Client: The target is a lipocalin-like domain-containing protein from Lacihabitans: MRLIGSYIFLLFQIASCNSNSDDMVYSKRDTILGKWQLFETCISPGNACVLRKVKDGVIIEFKANGEYLVSNSNKGDGAFECGGKYEVFEIQTNPSQQAIEFRPSCNKALWTHRLVFNENNTININPLCIEECRYTFKPVD

The starting nanobody is: EVQLVESGGGLVQAGESLRLSCAASGSIKNIFYTGWYRQPPGKQREGVAAIPQGKQKQYAESVKGRFAISKANAKNTVYLQMNSLRPEDTAVYYCKVFSREGEYWGQGTQVTVSS

Consultant: Every structure and outcome here is a computed prediction, untested by experiment.

Client: Numbering each chain sequentially, what does E to D at position 101 of the binder do?

Consultant: Predicted binding is essentially unchanged, so the starting design remains the incumbent. Either acid at this CDR3 position only grazes target Q92, leaving little for a shorter side chain to disturb.

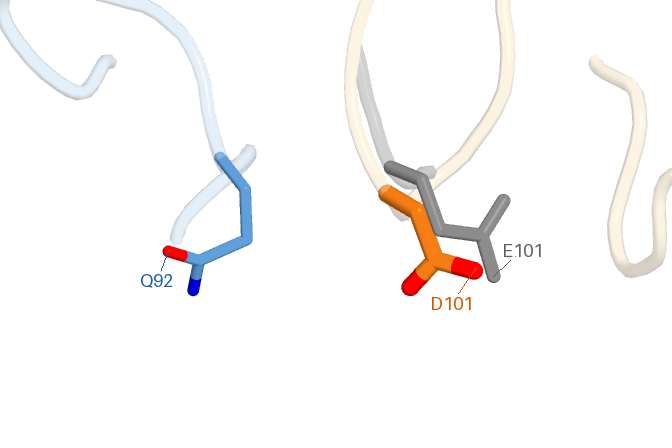
E to D at position 101 near target Q92, with the old side chain gray, the new one orange and target residues blue. Here and below, any dashes link polar atoms that lie close in one sampled model; only those that persist from model to model count as bonds in the text.

Client: And R to W at position 100?

Consultant: That is predicted to weaken binding greatly. The CDR3 arginine forms a salt bridge with target E87 and rests against F89. Tryptophan, uncharged, keeps neither contact and merely brushes target I91 and Q92.

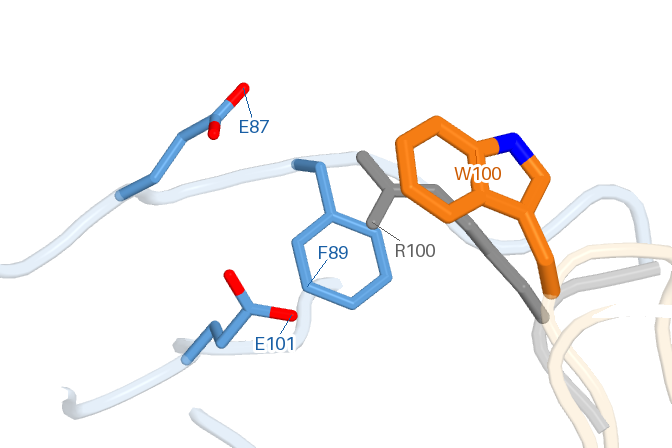
R to W at position 100, with target E87, F89 and E101.

Client: What about Q to N at position 58, S to T at 99 and R to S at 100?

Consultant: Together they are predicted to diminish binding sharply, and the mutant cannot be placed reliably on the target. Removing R100's salt bridge and shortening Q58, which hydrogen-bonds to target I130's backbone, are plausible causes that cannot be separated.

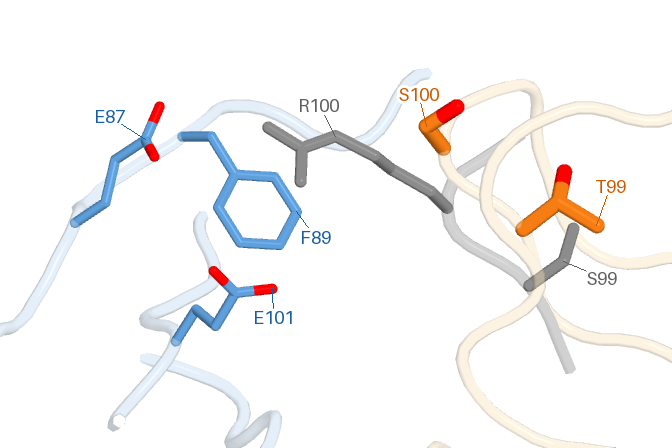
R to S at position 100 and S to T at 99, with target E87, F89 and E101.

Client: How does G to H at position 54 fare?

Consultant: It is predicted to strengthen binding and becomes the incumbent. Glycine has no lasting contact, whereas histidine gives CDR2 a ring to lay against target W111. Binder K55 loses its contacts, but Q53 now meets target L110 and hydrogen-bonds to T112's backbone and side chain, suggesting the loop settles differently.

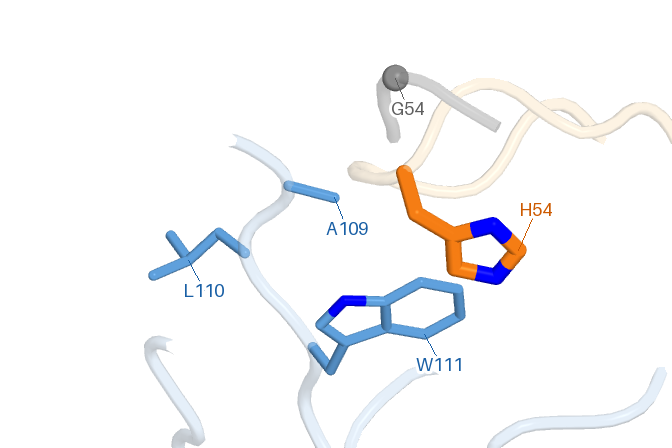
G to H at position 54, with target A109, L110 and W111.

Client: And E to S at binder position 101?

Consultant: Predicted binding holds level, and the incumbent stays. Binder Y37 gains contact with target I130, but serine, like glutamate, only skims target Q92. The charge seems dispensable.

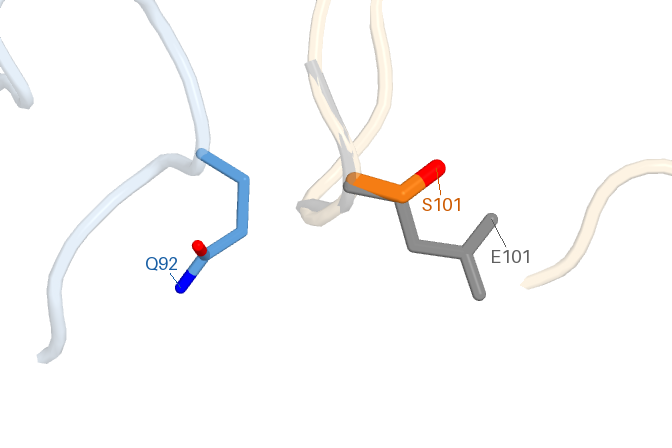
E to S at position 101, with target Q92.

Client: What about Y to L at position 59?

Consultant: No real change in binding is predicted. Both side chains at this CDR2 position scarcely reach target I130, so the ring apparently contributes little.

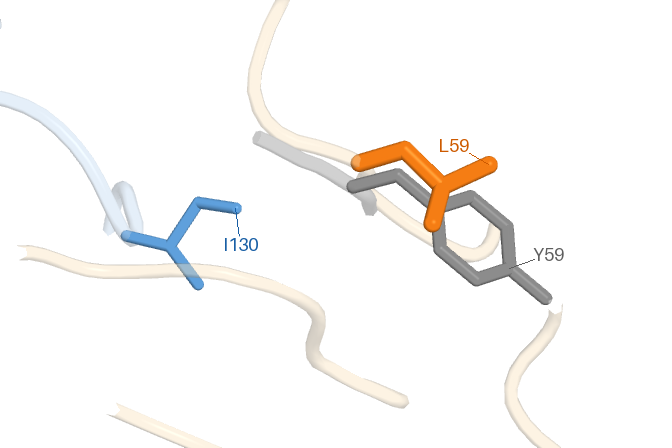
Y to L at position 59, with target I130.

Client: And F to I at position 32, in CDR1?

Consultant: Modelled binding is about the same, so F32 stays. Phenylalanine lies against target F89, I91, T112 and L128; the smaller isoleucine keeps only F89 and T112. New contacts from binder A60 and E61 to target E131 may compensate.

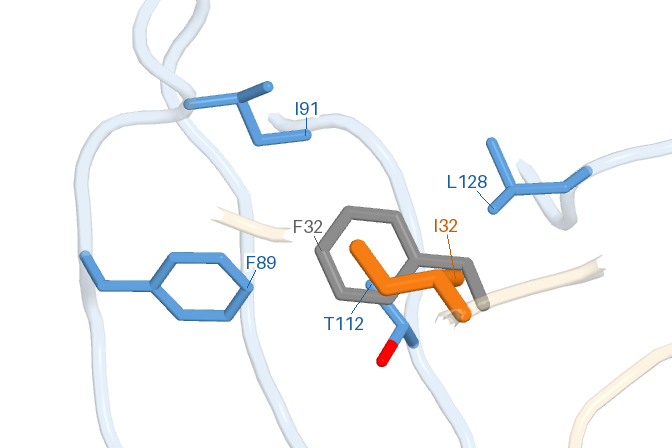
F to I at position 32, with target F89, I91, T112 and L128.

Client: What does R to Y at position 100 do?

Consultant: This substitution is predicted to weaken binding severely. Tyrosine preserves the contact with target F89 and a backbone hydrogen bond to Q92, but loses the incumbent's salt bridges to target E87 and E101. That points to the positive charge as the important feature.

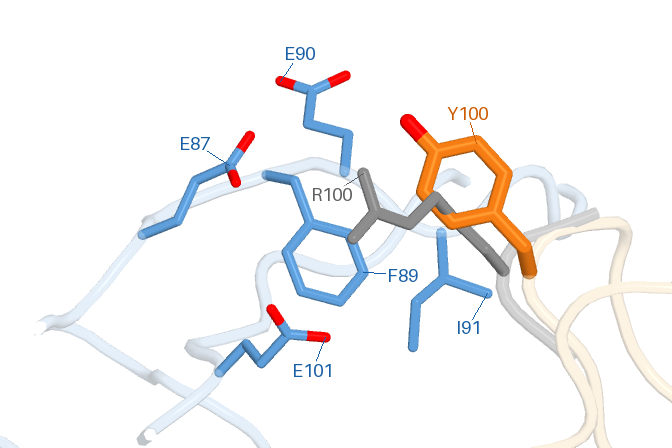
R to Y at position 100, with target E87, F89 and E101.

Client: And Y to F at position 33?

Consultant: Predicted binding hardly moves, and the incumbent stands. Without its hydroxyl, this CDR1 ring touches target C129 and I130 as well as L128, but the extra contacts bring no evident advantage.

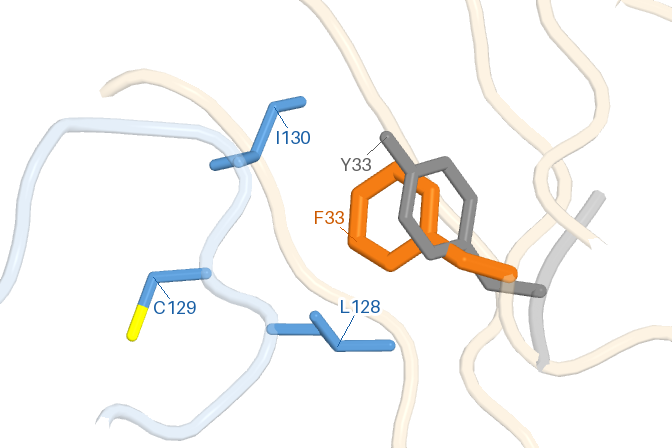
Y to F at position 33, with target L128, C129 and I130.

Client: How about Q to M at position 53, H to L at 54 and Q to L at 58?

Consultant: The combination is predicted to diminish binding drastically, leaving no dependable binding arrangement. These nonpolar side chains cannot hydrogen-bond as the glutamines can, and the ring against target W111 disappears. Any of these CDR2 losses could be responsible.

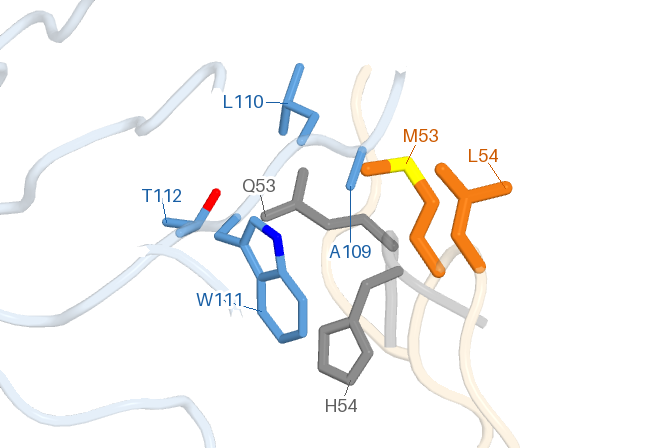
Q to M at position 53 and H to L at 54, with target L110, W111 and T112.

Client: And Y to T at position 59?

Consultant: The mutant is expected to bind much like the incumbent and is set aside. Small, polar threonine has the same glancing contact with target I130 as tyrosine.

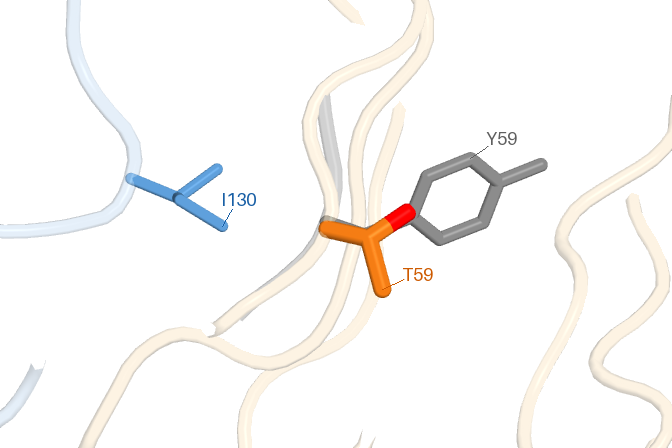
Y to T at position 59, with target I130.

Client: What about F to L at position 98, in CDR3?

Consultant: It is predicted to boost binding, and joins H54 in the incumbent. Phenylalanine presses against target I91 and L128, while leucine only grazes L128, so local contacts don't explain the gain. Perhaps less bulk lets the binder seat better: its Y37 and A50 gain contact with target I130, and its Q53 hydrogen-bonds to target E101.

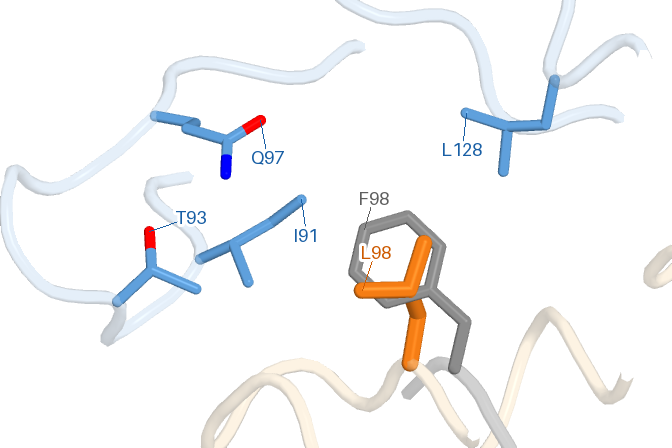
F to L at position 98, with target I91, T93 and L128.

Client: And A to P at position 50?

Consultant: Proline is predicted to weaken binding greatly. Like alanine it contacts target I130, but binder Y37 loses that residue, and binder F32 loses target L128. Its rigid ring and missing backbone NH may distort the start of CDR2.

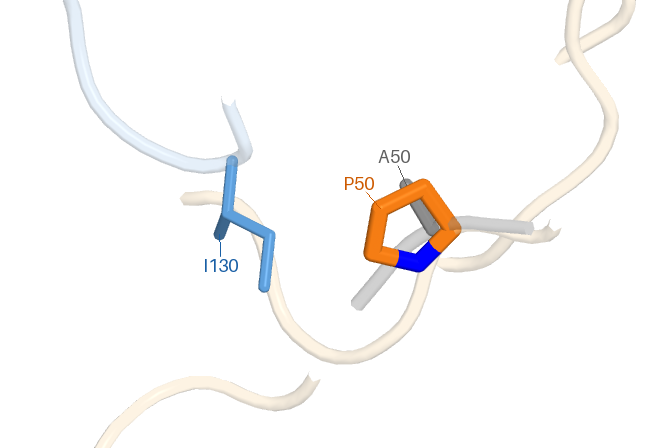
A to P at position 50, with target I130.

Client: What of A to G at position 50, Y to W at 59 and E to V at 101?

Consultant: These substitutions are predicted to diminish binding. Glycine lacks the methyl group that alanine sets against target I130, while the other two positions stay peripheral. That lost contact is a reasonable suspect, though it isn't isolated.

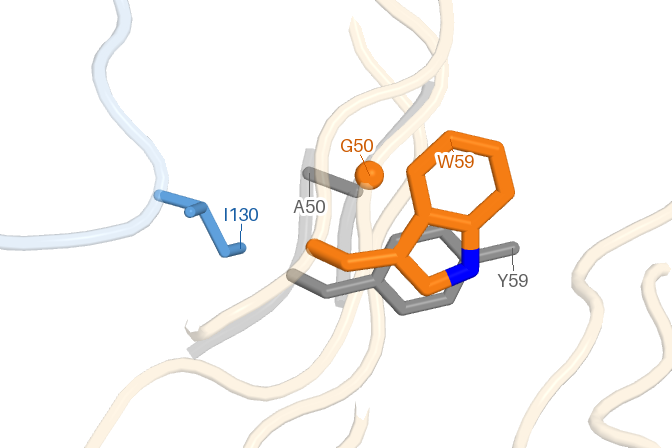
A to G at position 50 and Y to W at 59, with target I130.

Client: And F to E at position 32?

Consultant: That is predicted to weaken binding. Glutamate hydrogen-bonds to target T112, but gives up the nonpolar contacts with F89, I91 and L128. It also puts a negative charge near target E101, probably causing repulsion.

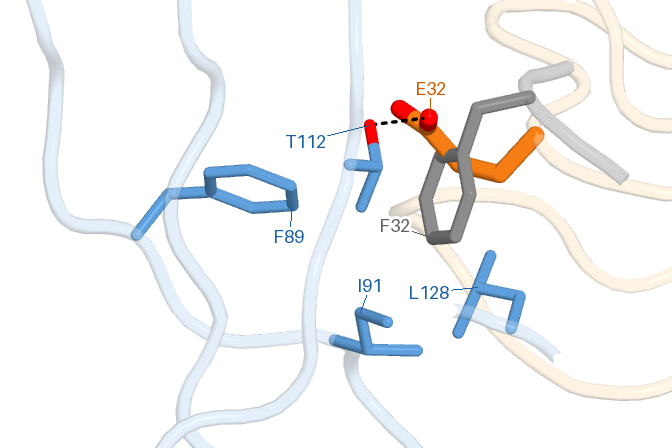
F to E at position 32, with target F89, I91, T112 and L128.

Client: How about Y to W at position 59, S to L at 99 and E to N at 103?

Consultant: Collectively they are predicted to diminish binding. All three positions remain marginal, near target I130, I91 and T93 respectively. The cost may be indirect, since binder R100 loses its salt bridge to target E87 and binder F32 loses target L128.

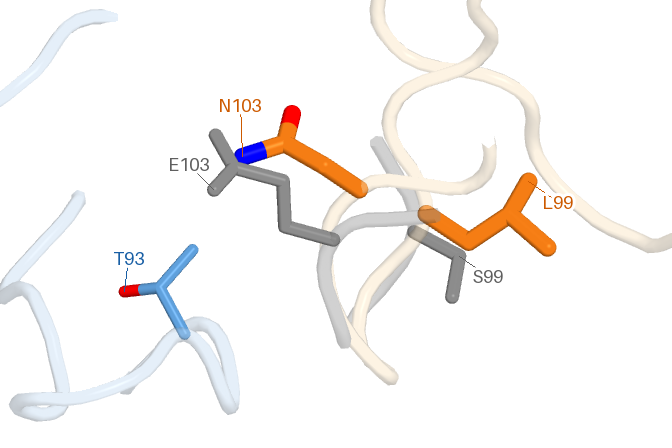
E to N at position 103 and S to L at 99, with target T93.

Client: And F to Y at position 32?

Consultant: Adding that hydroxyl is predicted to weaken binding. The ring keeps target F89, I91 and T112 but loses L128, and binder R100 loses its salt bridge to target E101. A polar tip may fit this largely nonpolar patch poorly.

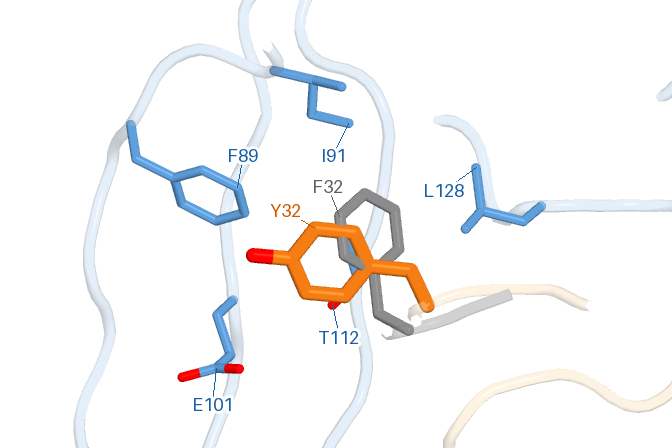
F to Y at position 32, with target F89, I91, E101, T112 and L128.

Client: What about F to L at position 32, Y to M at 33 and Y to G at 59?

Consultant: This set is predicted to strengthen binding, making the mutant the incumbent. L32 keeps target F89, I91 and T112 while releasing L128. Flexible M33 retains target L128 and adds I130, and G59 only skims target I130 and E131. Binder L98 and E103 gain contacts with target I91 and T93 respectively. The nonpolar surfaces may fit better, but no single substitution can take the credit.

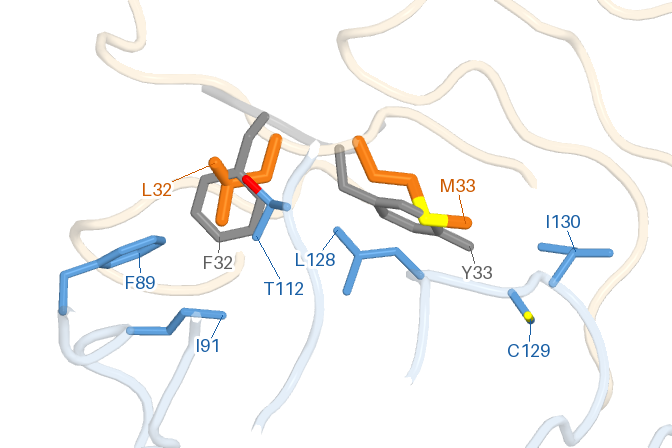
F to L at position 32 and Y to M at 33, with target F89, I91, T112, L128 and I130.

Client: Which design is best overall?

Consultant: That incumbent, carrying L32, M33, H54, G59 and L98, is predicted to bind far more strongly than the start: EVQLVESGGGLVQAGESLRLSCAASGSIKNILMTGWYRQPPGKQREGVAAIPQHKQKQGAESVKGRFAISKANAKNTVYLQMNSLRPEDTAVYYCKVLSREGEYWGQGTQVTVSS

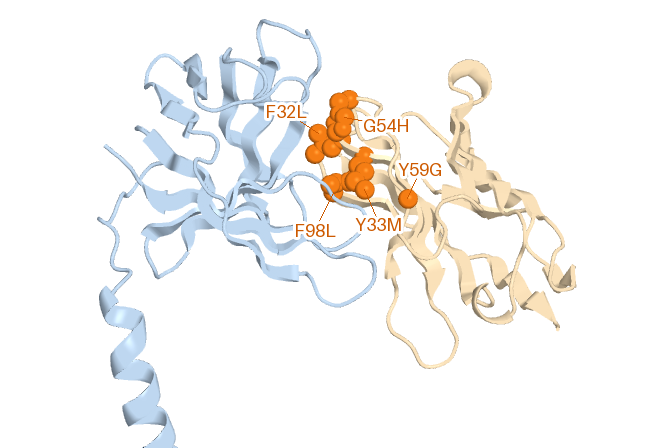
The final complex, with the target pale blue, the binder pale orange and side chains that differ from the start as orange spheres.

Client: What does this target want from a binder?

Consultant: The predictions favor arginine at binder position 100, pairing with target E87 and E101. Against the target's F89, I91, L128 and I130 surface they favor nonpolar side chains: leucine over phenylalanine at 98, alanine at 50, and leucine at 32 with methionine at 33, a pair seen only alongside glycine at 59. In CDR2 they favor histidine at 54 against target W111, with glutamines at 53 and 58 hydrogen-bonding to target T112 and the backbone of L128 and I130.

Binder positions 59 and 101 tolerate the single substitutions tried. The predictions argue against losing the charge at 100, placing an acid or hydroxyl at 32, introducing proline at 50, or making 53, 54 and 58 nonpolar together.